A lone phenylalanine, set on a strand, was the only aromatic residue at the binding site of this target, a GIY-YIG domain-containing protein from Cytophagales. It shared a hydrophobic patch with a neighbouring helix, and arginines and lysines lay around the edges. An 81-residue minibinder was edited against this surface, with each variant made from the working design, meaning the best one so far. The structures and changes in binding described here were all computed, and none was measured.

Target sequence: MHFHVYILTNTARTVLYIGVTNNLERRLNEHSQGLGEAGKFTGRYQCNLLVYFESSPDALQAITREKQLKKWGRAKKASLINEFNPAWEPIDLHTWQG

Starting binder: QLTKRERALRRGLEEEERLRERGESSLFPRAFASHLLSLLSRAAPIIESIEDDEDVDSFIDSIIPIAVDGAQDAVEAAAAQ

The two are predicted to dock like this:
Amino acid sequence: MHFHVYILTNTARTVLYIGVTNNLERRLNEHSQGLGEAGKFTGRYQCNLLVYFESSPDALQAITREKQLKKWGRAKKASLINEFNPAWEPIDLHTWQG
Amino acid sequence: QLTKRERALRRGLEEEERLRERGESSLFPRAFASHLLSLLSRAAPIIESIEDDEDVDSFIDSIIPIAVDGAQDAVEAAAAQ
């Protein structure tokens, strides 16, 4: 079982959303389809492009990390994304190599 | 004054009751309660270590959606039977 902390952005890359889930593919589908609580956010902010994720085997460690990231200013979040995904291109979970 | 763990349990039970009022006897609310209790039990040392009540509430805010994820997994597994 893996837990994921992830960052979504809009087309203009002006909004950053941080979430945590045990099933990133399902959660991304909910964001893109406007379903559930996660889909309400993407419908409201048009923010469904995955630009960062990290994995943990432990839910509580993932939540702790999510809270850490949420307290960061934008510049620090952007630095994290820049190291992971310098092009800020939408990540396809089926083809992503790291 | 309620302990941090008791506050988290109360919030979780209120959400379970809200789910029950929408759909009687469904698998989802029972699976949600099970995942929530498991997570809160494991989280107790972490929650007790947090000084700021707003940070405790923020941490619980993330536990609840993870319990929802677990309940969704259970529903999907049952549907695959």

Two binder helices formed the starting interface. From helix 2, R42, A43 and I46 gathered around target L60. Along helix 3, D55, S58 and S62 made polar contacts with target E66, K67 and K71, while F59 rested on target I63 and I66 on target F3, V20 and T21. Farther along, D69, Q72, D73 and E76 met the region around target N22, R26 and R27.

## R42L and D73N

The R42L and D73N variant was predicted to bind the target far worse than the starting design. In helix 2, L42 still touched target L60 but could not keep the salt bridge to target D58. In helix 3, N73 hydrogen-bonded to target N22 and R26, without the charge that had paired aspartate with R26. Losing two salt bridges plausibly explained the result, though the share of each edit was unknown.

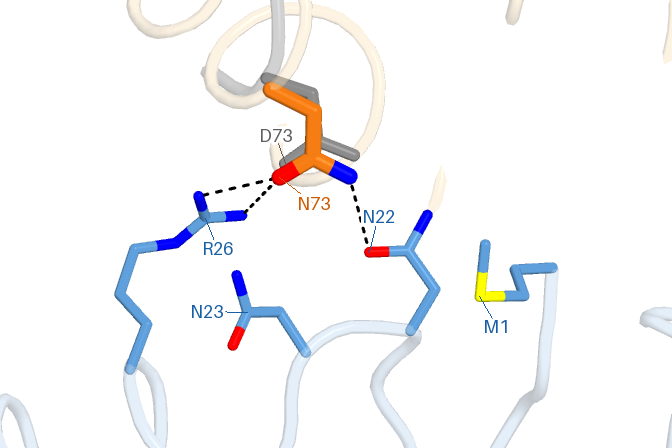
Binder edit D73N beside target N22, N23 and R26, with the old side chain in gray, the new one in orange and target residues in blue. Each close-up shows one of several predicted models, with close polar atoms joined by dashes; the text counts only contacts that most of the models share.

## I66L

With I66L under evaluation, the binder was modelled as about as tight as the working design, which was retained. This helix 3 leucine kept the isoleucine's contacts with target F3, V20 and T21 and added target I63. The two side chains have the same size and differ in branching, and the patch apparently accepted either shape.

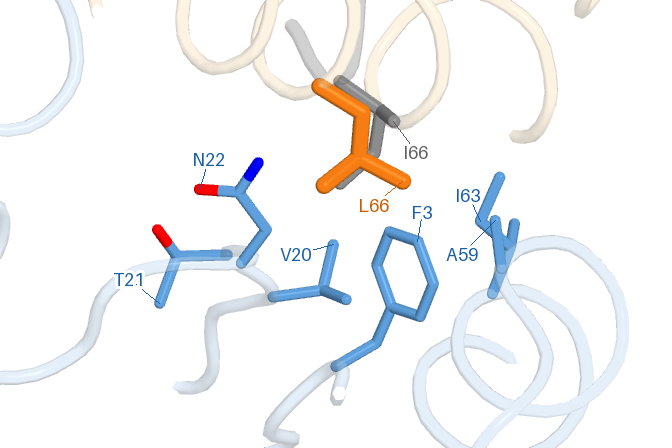
Binder edit I66L among target F3, V20, T21 and I63.

## S58L

S58L was expected to weaken binding. The serine, in helix 3, had hydrogen-bonded to target K67 through both backbone and side chain, whereas leucine made no lasting contact with the target. Binder S62 also lost its bond to K67, although binder I66 gained contact with target I63. Leucine has no hydroxyl to offer a lysine, so disruption of this small polar network was the likely cost.

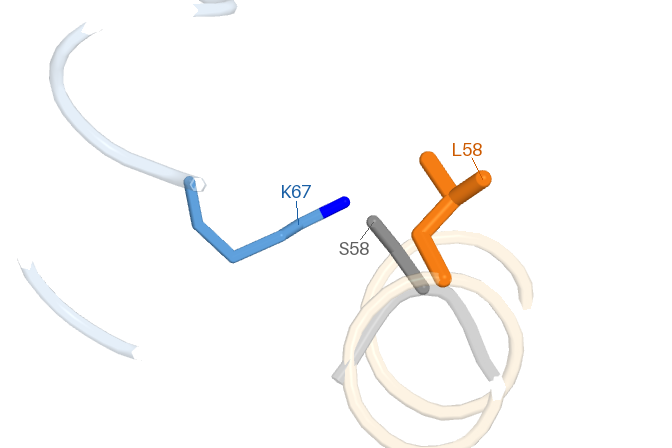
Binder edit S58L beside target K67.

## L39F and D55E

In the L39F and D55E variant, predicted binding was far weaker than in the working design. L39 in helix 2 had only grazed target A59 and L60, and D55 in helix 3 had formed a salt bridge with target K71. The variant could not be placed reliably on the target, so its contacts were unknown. The larger ring may have crowded the interface, or the longer acid may have fitted poorly.

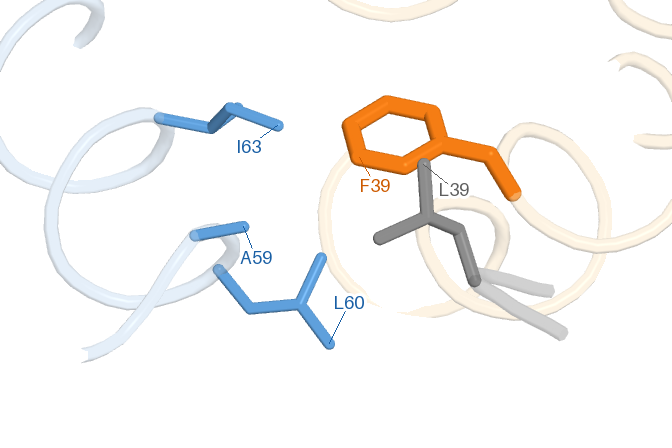
Binder edit L39F near target A59, L60 and I63.

## H35D and A44L

The H35D and A44L variant bound the target far worse in the prediction. Neither original residue, both in helix 2, had been in steady contact with the target, and the variant yielded no trustworthy bound arrangement. Contacts did not explain this loss, though an effect on the binder's own fold was possible.

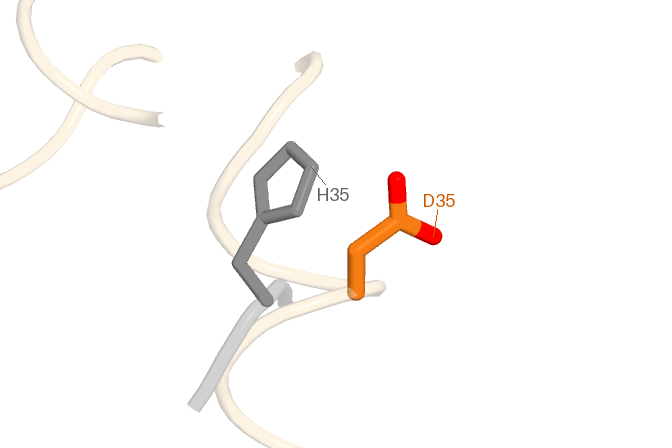
Binder edit H35D, with the variant laid onto the earlier design's pose and no target residue close enough to draw.

## D69E

When D69E was evaluated, the result was a tighter predicted binder, and it became the working design. Like the aspartate before it, this helix 3 glutamate formed a salt bridge with target R27, hydrogen-bonded to target T21 and the backbone of N22, and lay against N22. It also packed against T21. Its backbone bond to target R26 was lost, as was the contact between binder Q72 and R26. The extra methylene may have let the acid settle more snugly in this design while preserving the charge pair.

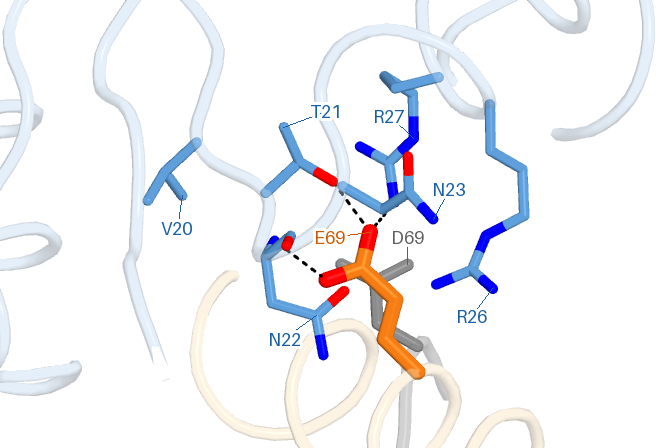
Binder edit D69E beside target T21, N22, R26 and R27.

## A43S and I66L

Together, A43S and I66L were expected to weaken binding greatly. S43 in helix 2 still touched target L60, and L66 again added target I63 to its contacts, while binder F59 lost a contact it had in the working design with target T64. Since I66L alone had been neutral in the starting design, suspicion fell on A43S or on the combination. A hydroxyl pressed against a leucine may give up water without finding a new hydrogen-bond partner.

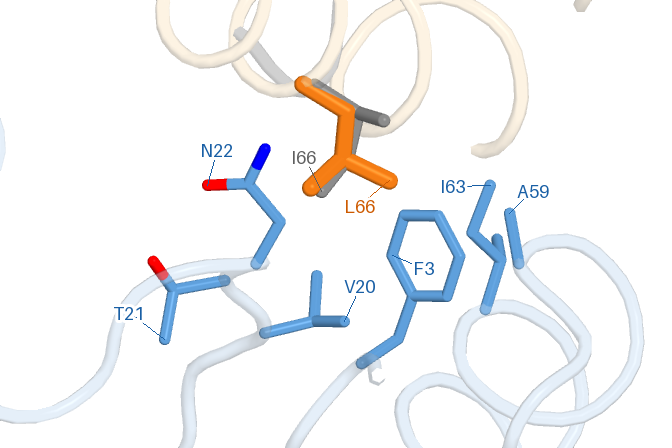
Binder edit I66L with target F3, V20, T21 and I63.

## A33P

In the A33P variant, the computed association with the target was far weaker than in the working design. Neither alanine nor proline made a persistent target contact from this helix 2 position, so the interface offered no explanation. Proline lacks the amide hydrogen that helical bonding requires, and it may have distorted the helix that presented binder R42, A43 and I46 to the target.

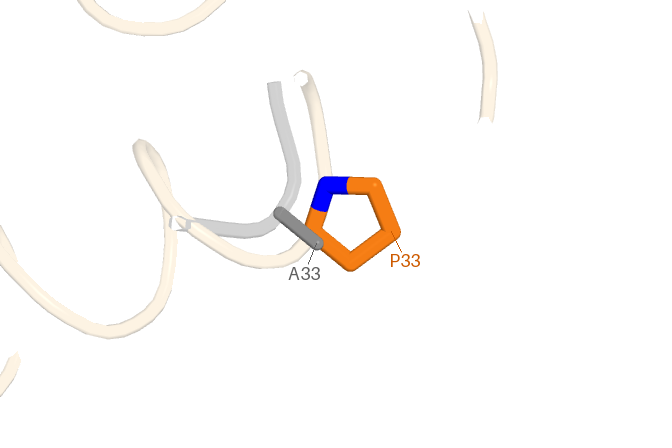
Binder edit A33P, with no target residue near enough to be shown.

## I46E and D55S

The I46E and D55S variant was predicted to bind far worse. I46 in helix 2 had leaned on target L60, and D55 had paired with target K71, but the variant had no dependable placement from which to read new contacts. One edit put a charge where a hydrophobic contact had been, and the other took a charge out of a salt bridge. Either or both could have been responsible.

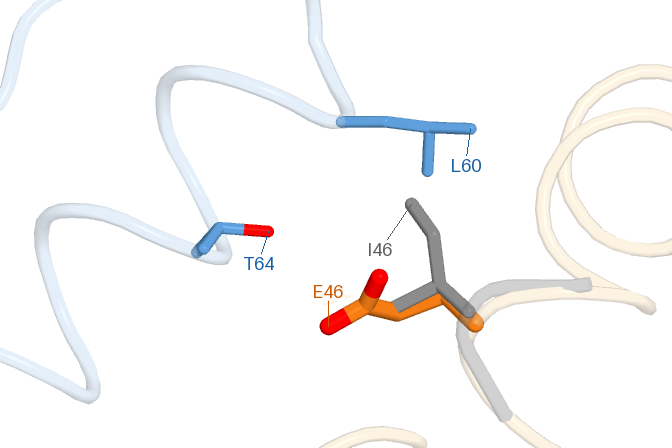
Binder edit I46E near target L60 and T64.

## E69H

Evaluating E69H gave a far looser predicted binder than the working design. Histidine hydrogen-bonded to target N22 and lay against target R26, but the glutamate's salt bridge to R27 and hydrogen bond to T21 were gone. Nearby, binder I66 exchanged target V20 and T21 for I63, and binder F59 lost target T64. A bulky, mostly neutral ring seemed both to remove a charge pair and to disturb the packing along helix 3.

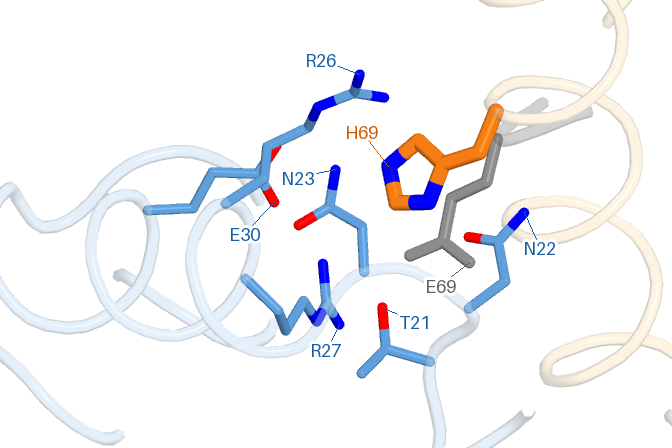
Binder edit E69H beside target T21, N22, R26 and R27.

## F59W and I66Q

F59W with I66Q was expected to weaken binding sharply. Both positions belonged to the hydrophobic face of helix 3, where F59 had covered target I63 and T64, and I66 had covered target F3, V20 and T21. How the variant would sit on the target remained uncertain. Tryptophan may have been too large, or glutamine too polar, but their effects could not be separated.

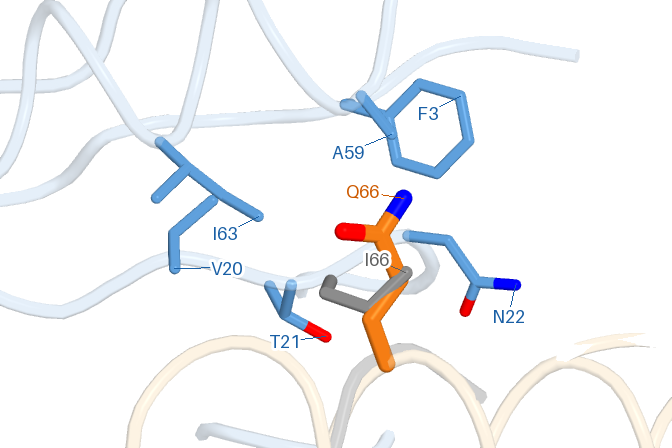
Binder edit I66Q near target F3, V20, T21 and I63, with the variant laid onto the earlier design's pose.

## P65L

In the P65L variant, modelled binding was stronger than in the working design, and the edit was carried forward alongside D69E. Proline in helix 3 had only brushed target R27, whereas leucine packed against it. Next door, binder I66 gained target I63 and lost target V20. An arginine has a hydrocarbon stem as well as a charged tip, which can make leucine a suitable neighbour. Removing a proline from within the helix may also have steadied it.

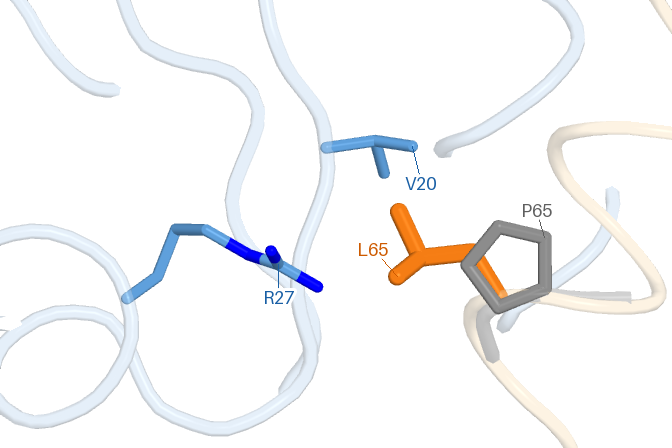
Binder edit P65L beside target V20 and R27.

## D55Q and F59H

The D55Q and F59H variant was computed to bind the target worse. Q55 still reached target K71, but with a hydrogen bond in place of the salt bridge. H59 lay against target K67, giving up the phenylalanine's contacts with target I63 and T64. Helix 3 had thus lost both a charge pair and some hydrophobic cover, and either might have accounted for the decline.

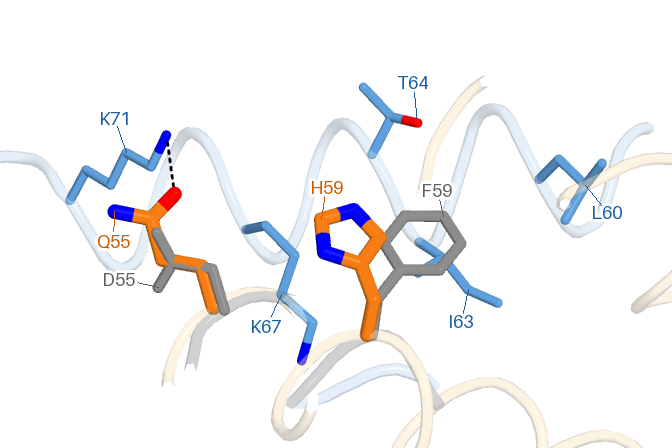
Binder edits F59H and D55Q with target I63, T64, K67 and K71.

## I66L beside L65

I66L was evaluated again, now in a design carrying L65 and E69, and the binder was predicted to be about as tight as before. Leucine kept the contacts with target F3, T21 and I63 and added target A59. Once more, an additional contact brought no clear benefit, and the working design kept its isoleucine.

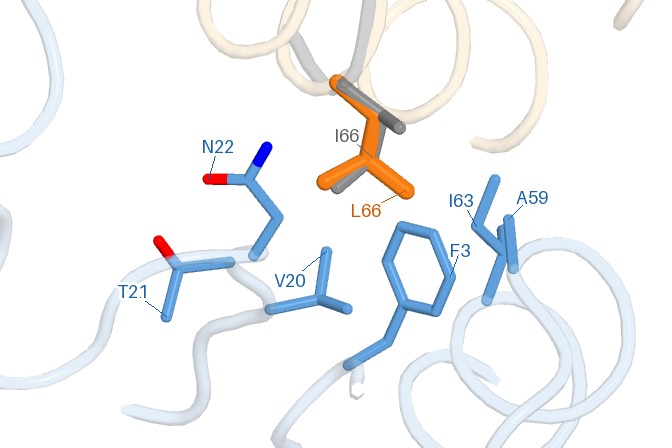
Binder edit I66L among target F3, T21, A59 and I63.

## I66S

I66S was expected to weaken binding severely. Where isoleucine had packed against target F3, T21 and I63, serine scarcely reached F3, A59 and I63, and the binder shifted on the target. Set beside the tolerance for leucine, this suggested that position 66 needed enough hydrophobic bulk to fill the patch and hold helix 3 in place.

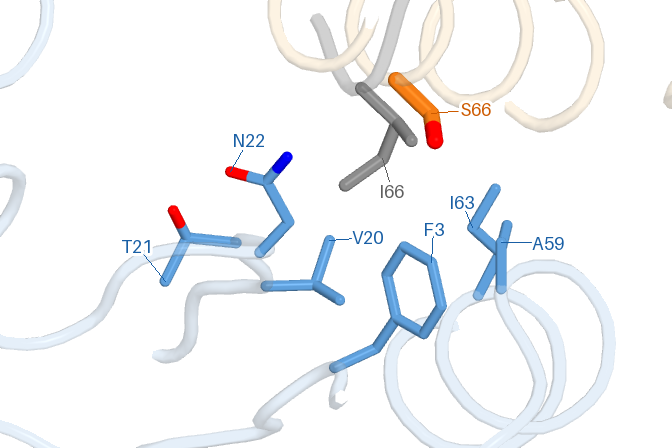
Binder edit I66S near target F3, T21, A59 and I63.

## E69N

In the E69N variant, the predicted hold on the target was weaker than in the working design. Asparagine preserved the hydrogen bonds to target T21 and the N22 backbone and added a backbone bond to target R26, while binder I66 regained target V20. However, the salt bridge to target R27 and the packing on T21 were lost. As with histidine, hydrogen bonding apparently could not replace the negative charge.

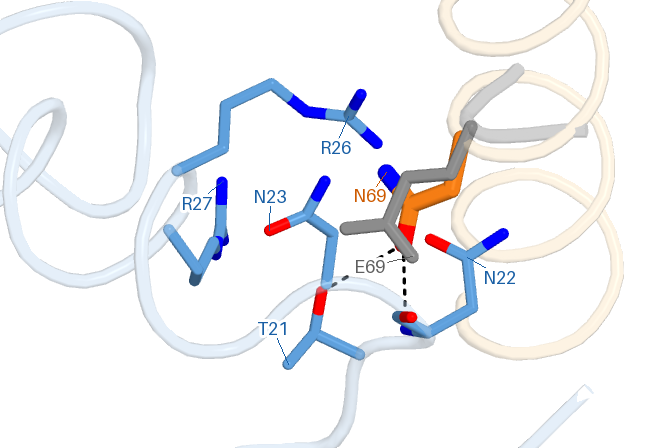
Binder edit E69N beside target T21, N22, R26 and R27.

## E69D

The E69D variant was predicted to bind about as well as the working design, which kept E69. Aspartate held the salt bridge to target R27 and the hydrogen bonds to T21 and N22. It gave up packing on T21 but recovered the backbone bond to target R26, and binder I66 touched target V20 again. Glutamate's earlier advantage did not reappear with L65 present, for reasons the contacts left unclear. Across the residues tried here, charge seemed to matter more consistently than length.

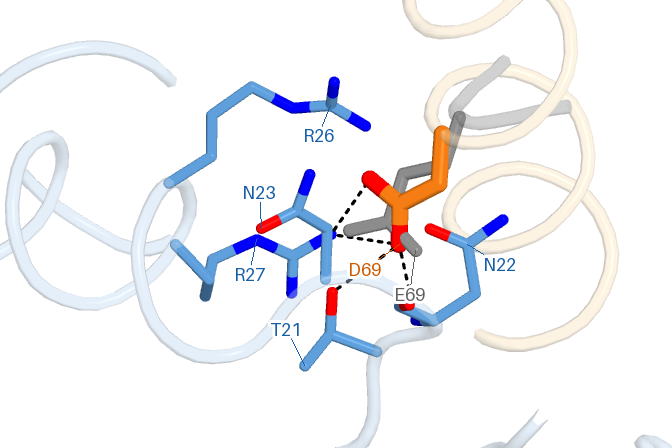
Binder edit E69D beside target T21, N22, R26 and R27.

## E16Y and I66L

E16Y and I66L, evaluated together, gave a tighter predicted binder, and both entered the working design. L66 touched target F3, T21, A59 and I63, just as it had when I66L alone made little difference to the same design. That comparison pointed to E16Y, by itself or in combination with the leucine. Yet position 16, in helix 1, had no stable target contact as either glutamate or tyrosine. The contacts left the gain unexplained, and an effect within the binder was only a conjecture.

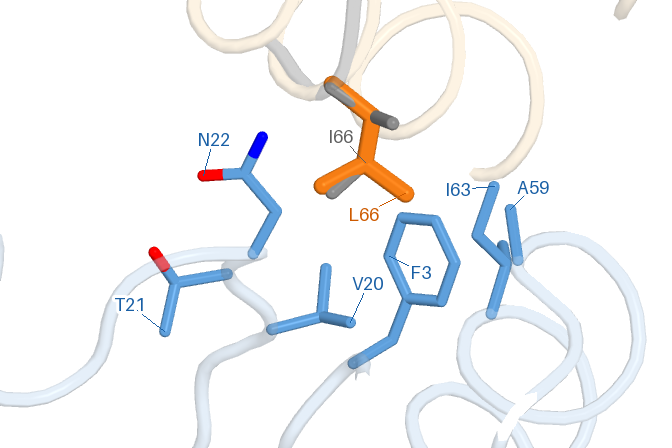
Binder edit I66L with target F3, T21, A59 and I63.

## S58N

S58N was expected to weaken binding, and it was not kept. Asparagine retained the backbone hydrogen bond to target K67 but lost the one made by the serine side chain, and binder L65 came away from target R27. Since both a polar and a nonpolar replacement had lost ground, the short reach of serine's hydroxyl probably suited this lysine.

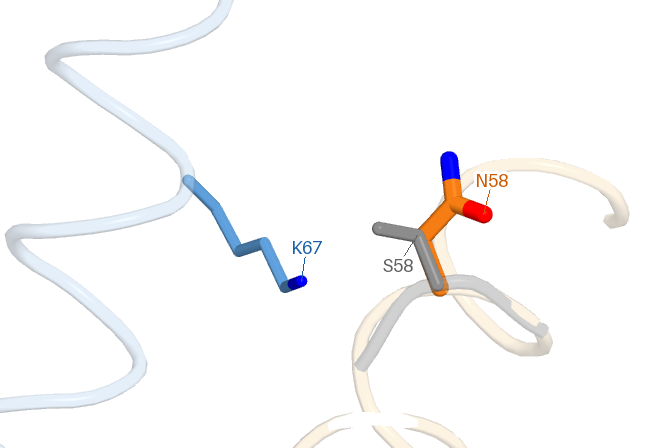
Binder edit S58N beside target K67.

## The resulting design

The best design overall was the E16Y and I66L variant, which also carried D69E and P65L. It was predicted to bind far better than the starting design, and its interface was modelled with confidence.

Final binder: QLTKRERALRRGLEEYERLRERGESSLFPRAFASHLLSLLSRAAPIIESIEDDEDVDSFIDSIILLAVEGAQDAVEAAAAQ

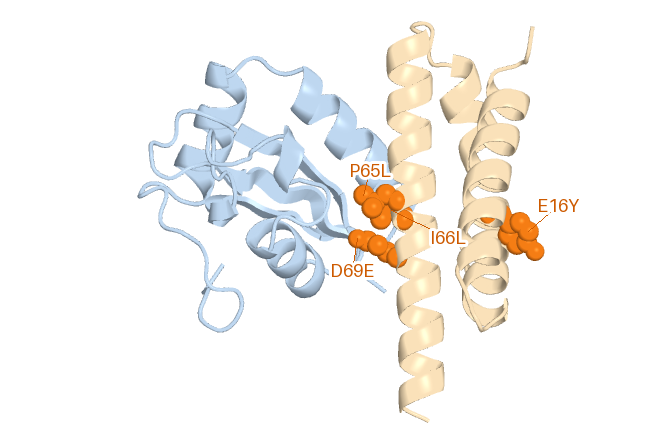
The whole final complex, with the target in pale blue, the binder in pale orange and the side chains changed from the start as orange spheres.

## What the target wanted

The predictions favored a hydrophobic centre with matched polar contacts around it, supplied mostly by binder helix 3. Position 66 called for a sizeable aliphatic side chain, either isoleucine or leucine, against target F3, T21 and I63. Position 69 called for an acid to pair with target R27, with glutamate at least as good as aspartate, and leucine was preferred to proline at position 65 beside the same arginine. At position 58, serine was the best partner tried for target K67.

Evidence for other positions came from paired edits and was less direct. It favored keeping binder F59 on target I63 and the nonpolar A43 and I46 on target L60, along with the salt bridges from binder R42, D55 and D73 to target D58, K71 and R26, respectively. Away from the interface, it favored tyrosine at binder position 16 in the company of L66.

The changes to avoid, by these predictions, were neutralizing a paired charge, making a hydrophobic contact small or polar, enlarging the serine at position 58, and putting proline into helix 2.